Researcher: The target is a PemK/MazF family toxin: MRKGEVWVYYDRDSQKLRPAVVVGNKLLETDNDVVIAKLTSHEPRNEYDIKLEKWKEYGLRNESTVRCSKLFTLKEHELRFYVAQIDEEMTEKIKQTITRYILD
The starting nanobody, numbered sequentially, is: QVQLQESGGGLVQAGGSLRLSCAASGSNFKEQNFGWYRQAPGKQRELLASISRNGYINYADSVKDRFTISRDNAKNTVYLQINSLKPEDTAVYYCNSFGFDPNGDIREYWGQGTQVTVSS

Modelled complex:
């Protein structure tokens, strides 16, 4: 799994299958952990939310917002279905927004 | 509603190849995302390959050099070409799909599976 990949997982907060963006991946071969940022269909609510303008090209049903402040660690096997790879420019923006969120 | 039926499994010698097919019915095929999984006896089901409705493809590291996923929207069929087969590839192979239902929720559907047996 690479940063910027969109995967479907079971989201316990909403009790539904939801897409998410991979933002952290394993450092070692034996490490099965992945960090995701939540995707939501609502409009951005703060400066750490990024609207995915290309949601349709990614195969998502509606406009999607990356919530760069909503980070979760999952096991790789909890990611059930690969949806898309977000382009490099947007992936970099997501990474930088997460970094800013952590430092602020 | 999506109905999935796998075919193309069977007994094959090590080093051989098979082409697995997954016929989909009962839905808008081009709007569906598909994956191939396998499950050996006593093991968990593992994801091998996936192809999204927009053509994004992913492979498990263990198979990326030997397996190829494809889809034919005109035939409502997803394929998995499995090459250079090894005895450890022996398993039931499953097709699944992920798609949005009328309420916008993601739904998952599974086929019944097709057995692949690789003899040494």

Modeller: All structures and binding outcomes here are computer predictions, not measurements.

Researcher: The first step changes binder Phe100 to Gln, in CDR3, where the ring rests against target Arg61. What happens?

Modeller: It comes out behind in the prediction, so Phe100 stays. Gln still touches Arg61 and adds a hydrogen bond through its own backbone, but CDR2 loses contacts with target Trp7, Val83 and Gln85. Those losses may outweigh the local gain.

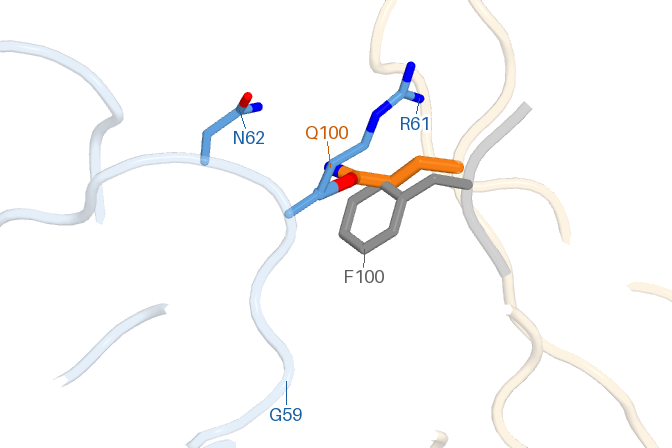
Binder Phe100 to Gln, with the old side chain gray, the new one orange, and target Gly59, Arg61 and Asn62 blue. Only one of the repeated predictions is pictured each time, with dashes for its possible hydrogen bonds; some don't hold up in repeat predictions, and the text doesn't count them.

Researcher: What about Ser52 to Ala in CDR2? The serine touches target Val83 and hydrogen-bonds to its backbone.

Modeller: That falls behind the running best. Ala touches target Tyr82 instead, and its neighbours lose contacts with target Lys56, Gly59 and Gln85. The hydroxyl probably helps position the loop in this design.

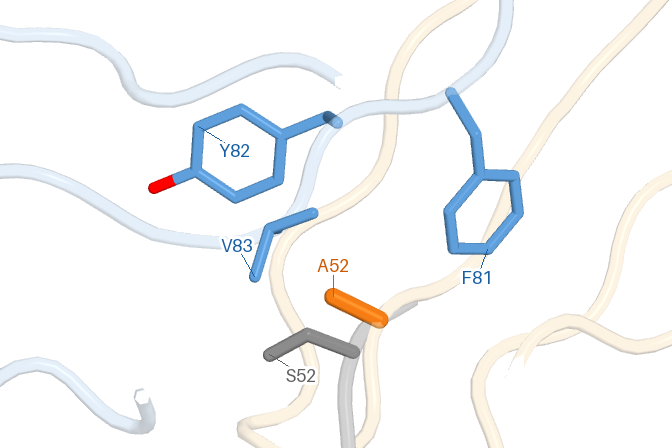
Binder Ser52 to Ala, beside target Phe81, Tyr82 and Val83.

Researcher: Next come Asn33 to Asp and Gly35 to Gln in CDR1, with Asn54 to Asp in CDR2. Asn33 lies against target Phe81, Gly35 grazes it, and Asn54 hydrogen-bonds to the backbone of target Lys56 and Glu57.

Modeller: The combination comes out far behind and is dropped. No reliable bound arrangement emerges, so contacts cannot explain it. Asp cannot donate hydrogen bonds as Asn does, and Gln might crowd the interface, but no single edit can be blamed.

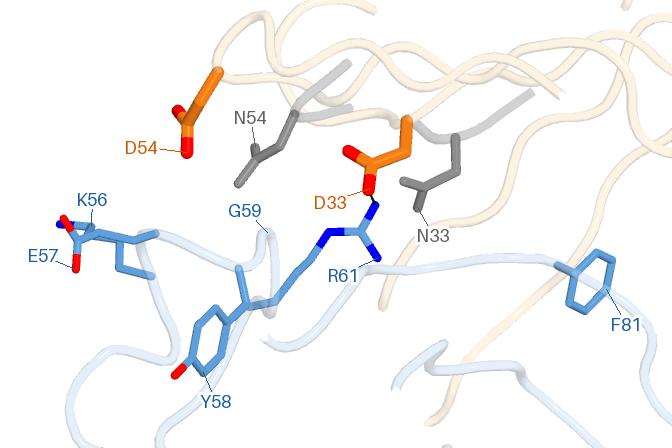
Binder Asn33 to Asp and Asn54 to Asp, with target residues including Lys56, Glu57 and Phe81.

Researcher: How does Phe98 to Ile fare? This CDR3 ring sits against target Val8, Leu17, Arg80 and Phe81.

Modeller: The prediction puts it behind, and Phe98 remains. Of those partners Ile keeps only Phe81, and CDR2 contacts with target Val83 and Gln85 go too. The smaller, branched side chain likely underfills this largely hydrophobic patch.

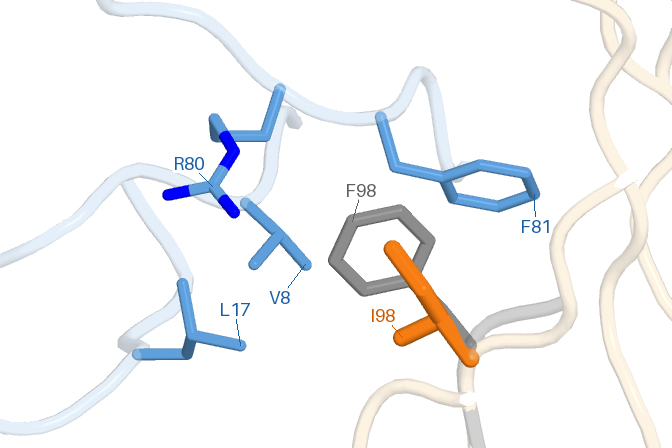
Binder Phe98 to Ile, with target Val8, Leu17, Arg80 and Phe81.

Researcher: And Asn58 to Lys, in CDR2, where Asn leans on target Trp7 and Tyr82?

Modeller: It comes out ahead and becomes the running best. Lys keeps both contacts and forms a salt bridge with target Glu5, while binder Asn54 gains contact with target Gly59. The long side chain seems suited to lying along the rings while reaching the acid.

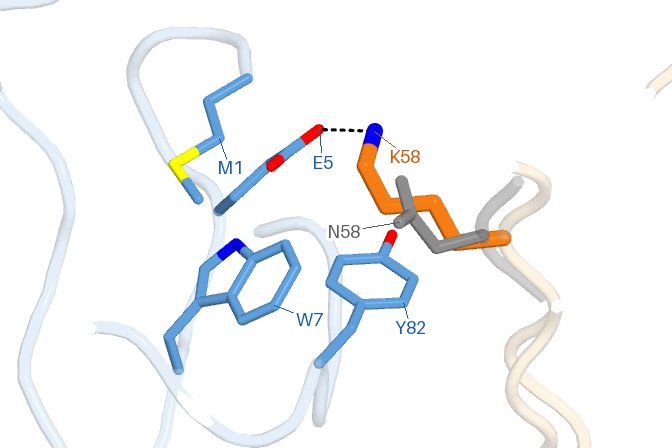
Binder Asn58 to Lys, near target Glu5, Trp7 and Tyr82.

Researcher: Binder Tyr56, also in CDR2, contacts target Tyr58, Val83, Ala84 and Gln85. What does Tyr56 to Phe do?

Modeller: It comes out about level, so Tyr stays. Phe keeps all but the Gln85 contact, suggesting that the ring matters more than the hydroxyl.

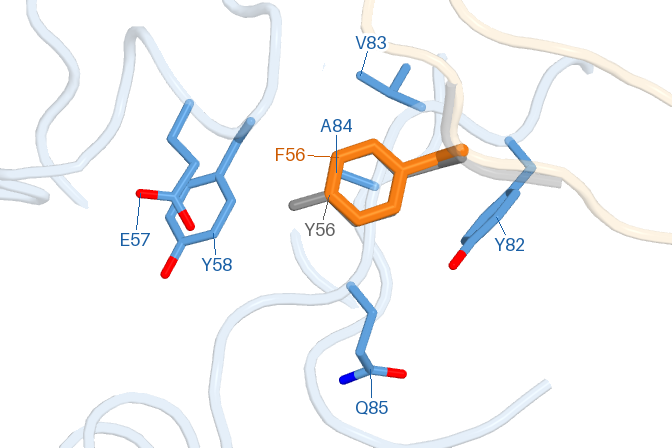
Binder Tyr56 to Phe, with target residues including Tyr58, Val83, Ala84 and Gln85.

Researcher: What about Phe98 to Trp? In the running best, Phe touches target Val8, Arg80 and Phe81.

Modeller: This lands far ahead in the prediction and is carried forward. Trp covers target Val8, Phe81 and Val83, and binder Glu108 now meets Phe81. Binder Asn33, Tyr37 and Leu47 lose contacts, but the broader ring probably fills the hydrophobic patch well enough to compensate. That fits the smaller Ile falling behind.

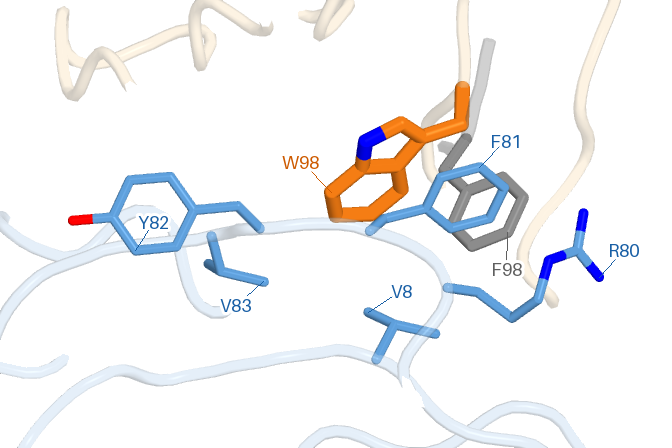
Binder Phe98 to Trp, among target Val8, Arg80, Phe81, Tyr82 and Val83.

Researcher: The next step is Glu31 to Leu, at a CDR1 position with no consistent target contact.

Modeller: The prediction is essentially unchanged, and the edit is not kept. Leu finds no lasting partner either, which may be why, although binder Arg53 loses its hydrogen bond to the backbone of target Gly59.

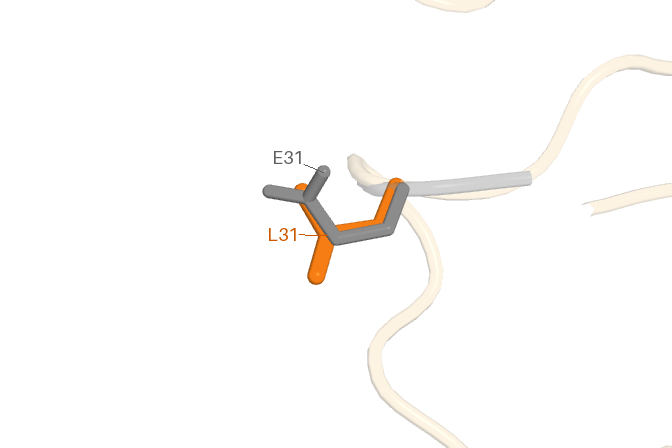
Binder Glu31 to Leu, with no target residue near enough to show.

Researcher: And Pro102 to Tyr in CDR3, where the proline just brushes target Arg61?

Modeller: It runs about even, so Pro stays. Tyr also only skims Arg61, and its ring apparently finds nothing more to rest on.

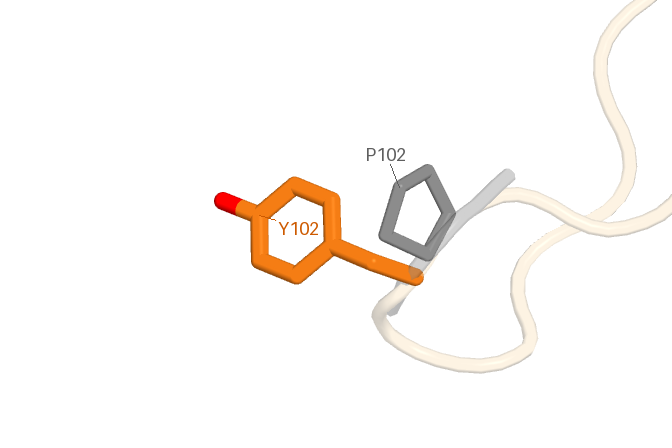
Binder Pro102 to Tyr, with no target residue close enough to draw.

Researcher: Now Ile57 to Val in CDR2 joins Asn96 to Phe and Trp98 to Ile in CDR3. Ile57 grazes target Tyr82, Asn96 grazes target Phe81, and Trp98 covers target Val8, Phe81 and Val83.

Modeller: Together they come out far behind and are discarded. Val57 stays peripheral, Phe96 settles against Phe81, and Ile98 loses Val83. Binder Asn33, Tyr37 and Ser50 gain contacts, while Tyr56 and Glu108 lose some. Removing Trp is a plausible cause, given the earlier single edits at 98, but this step does not isolate it.

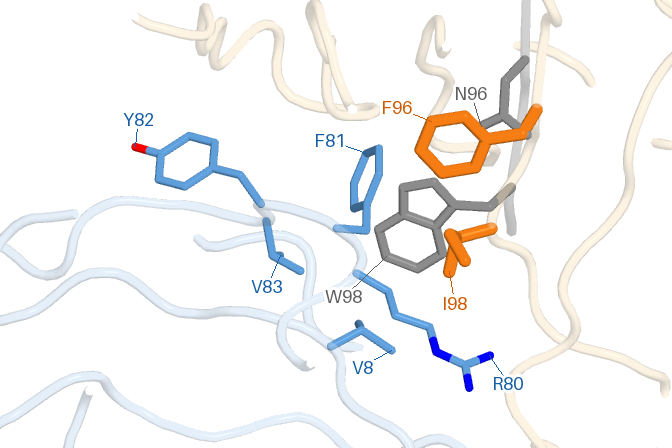
Binder Trp98 to Ile and Asn96 to Phe, with target residues including Val8, Phe81 and Val83.

Researcher: What of Ser52 to Gln, Tyr56 to Asp and, in CDR3, Ile106 to Val? Ser52 now only brushes target Val83. Tyr56 lies against target Tyr58, Tyr82, Ala84 and Gln85, and Ile106 against target Val8 and Leu17.

Modeller: That set ends up behind the running best. Gln52 hydrogen-bonds to the backbone of target Tyr82 and Val83, and Val106 adds target Phe81, but Asp56 has no stable partner. Losing the aromatic packing at 56 may cost more than the new bonds return.

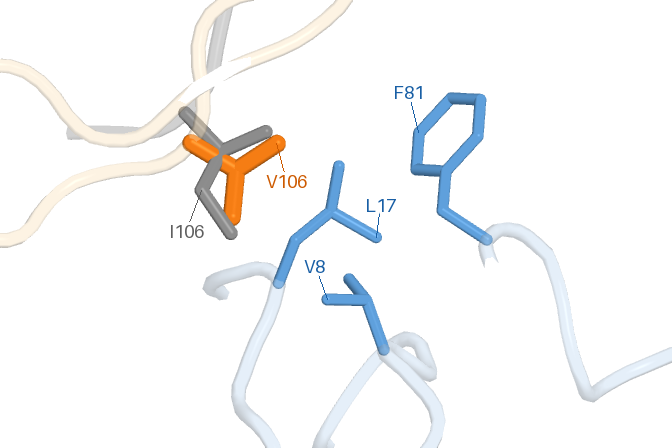
Binder Ile106 to Val, with target Val8, Leu17 and Phe81.

Researcher: Asp105 in CDR3 forms a salt bridge with target Lys16. How does Asp105 to Glu compare?

Modeller: The two come out about level, and Asp is retained. Glu makes the same bridge, so the flexible lysine seems to accommodate either length.

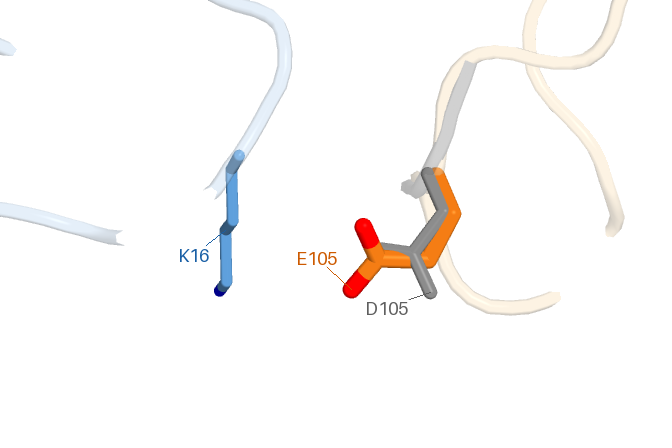
Binder Asp105 to Glu, beside target Lys16.

Researcher: And its neighbour, Gly104 to Glu? The glycine makes only glancing contact with target Arg61.

Modeller: It comes out behind, so Gly stays. Glu rests against Arg61 and hydrogen-bonds to target Asn62, gains that do not explain the result. Perhaps the loop needs glycine's backbone freedom.

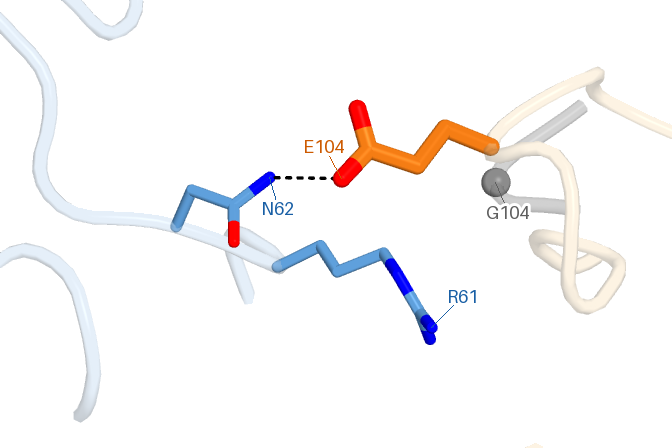
Binder Gly104 to Glu, with target Arg61 and Asn62.

Researcher: Next are Arg53 to Tyr and Ile57 to Val in CDR2, with Glu108 to Gly in CDR3. Arg53 touches target Gly59 and bonds to its backbone, Ile57 skims target Tyr82, and Glu108 pairs with target Arg80 while touching Phe81.

Modeller: The result is roughly a tie, and the running best stands. None of the new residues makes more than light contact, and binder Tyr56 loses much of its packing. Framework Tyr37, however, picks up target Trp7, Phe81 and the Tyr82 backbone, which may offset the losses.

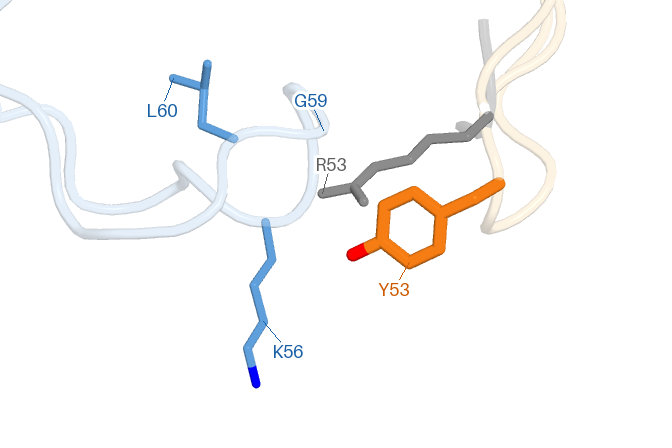
Binder Arg53 to Tyr, near target Lys56, Gly59 and Leu60.

Researcher: How about Lys58 to Trp, Ile106 to Val and Glu108 to Asp? Lys58 bridges to target Glu5 and lies on Trp7 and Tyr82. Ile106 touches target Val8 and Leu17, and Glu108 meets target Arg80 and Phe81.

Modeller: They come out ahead in the prediction, and all are kept. Trp58 hydrogen-bonds to Glu5 and retains both aromatic partners, Val106 trades Val8 for Phe81, and Asp108 preserves the salt bridge and packing. In the framework, Leu47 regains target Trp7 and Asp61 forms a salt bridge with target Arg2, though binder Lys64 brings a like charge near that arginine. Binder Arg53 loses its bond to target Gly59. Ring packing and the new bridge may both help, but the credit belongs to the set.

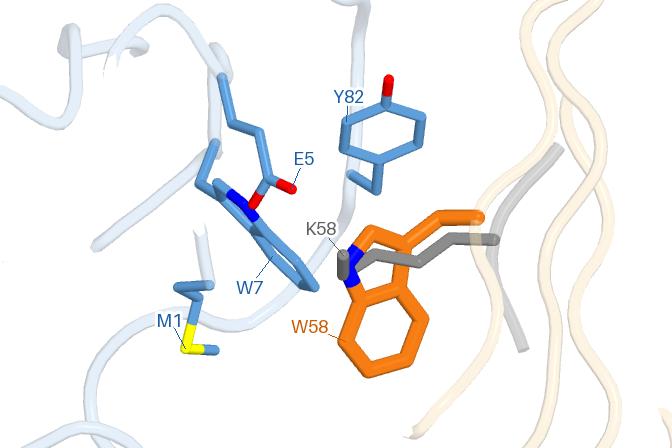
Binder Lys58 to Trp, near target Glu5, Trp7 and Tyr82.

Researcher: What happens with Tyr56 to Trp, plus Asp101 to Tyr and Gly104 to Leu in CDR3? Tyr56 contacts target Tyr58, Ala84 and Gln85, while the other two graze target Arg61.

Modeller: The combination falls behind and is not kept. Trp56 bonds to the backbone of target Glu57 but loses Tyr58, and Tyr101 stays marginal. Leu104 makes backbone hydrogen bonds to target Arg18 and Asn62 and nestles among target residues including Pro19, Leu39 and Leu60. The bridge from binder Asp61 to target Arg2 disappears. The many new contacts do not account for the outcome, though replacing Gly104 may again strain the loop.

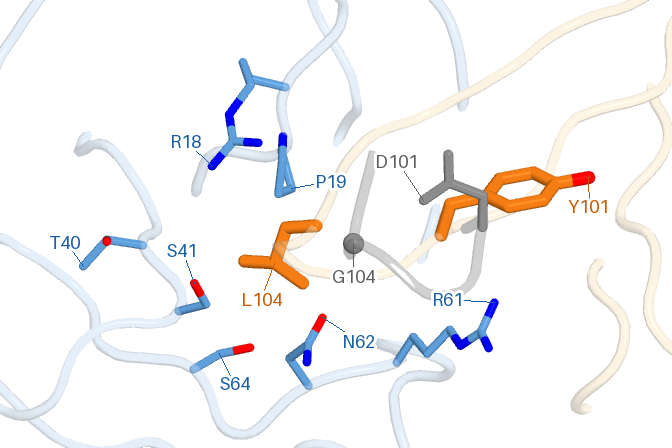
Binder Gly104 to Leu and Asp101 to Tyr, with the old binder overlaid on the new pose, near target residues including Arg18, Pro19, Arg61 and Asn62.

Researcher: Which design is best overall?

Modeller: The one carrying Asn58 to Trp, Phe98 to Trp, Ile106 to Val and Glu108 to Asp. It comes out far ahead of the start in the prediction, with a confidently modelled interface: QVQLQESGGGLVQAGGSLRLSCAASGSNFKEQNFGWYRQAPGKQRELLASISRNGYIWYADSVKDRFTISRDNAKNTVYLQINSLKPEDTAVYYCNSWGFDPNGDVRDYWGQGTQVTVSS

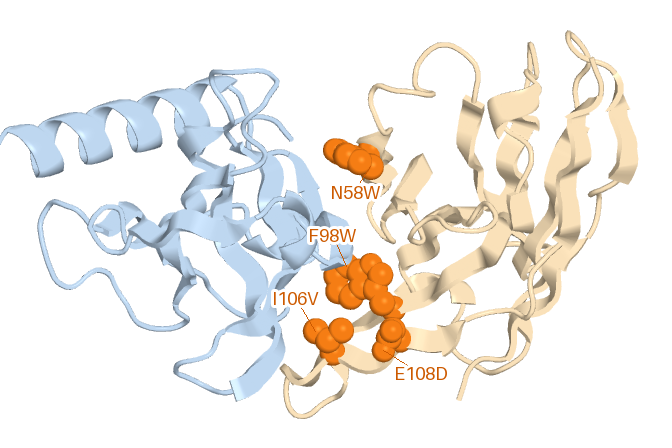
The whole final complex, with the target pale blue, the binder pale orange and side chains that differ from the start as orange spheres.

Researcher: So what does this target want from a binder?

Modeller: Most clearly, the predictions favor a large aromatic at binder position 98, with Trp covering target Val8, Phe81 and Val83. At 58 they favor a side chain that lies on target Trp7 and Tyr82 while reaching Glu5: Lys, or Trp alongside Val106 and Asp108. At 56, either Tyr or Phe supplies a ring against target Tyr58 and Ala84.

Around these, the favored design has Asn54 bonding to the target backbone, Phe100 on target Arg61, and an aliphatic residue at 106 on target Leu17. Binder acids at 61, 105 and 108 face target Arg2, Lys16 and Arg80 respectively, though the last pairing is dispensable in one combination.

The predictions argue against shrinking 98, swapping Ser52 for Ala or Phe100 for Gln, and replacing Gly104. Asp at 33, 54 or 56 is suspect, but only from combined edits. Extra contacts alone do not reliably improve predicted binding.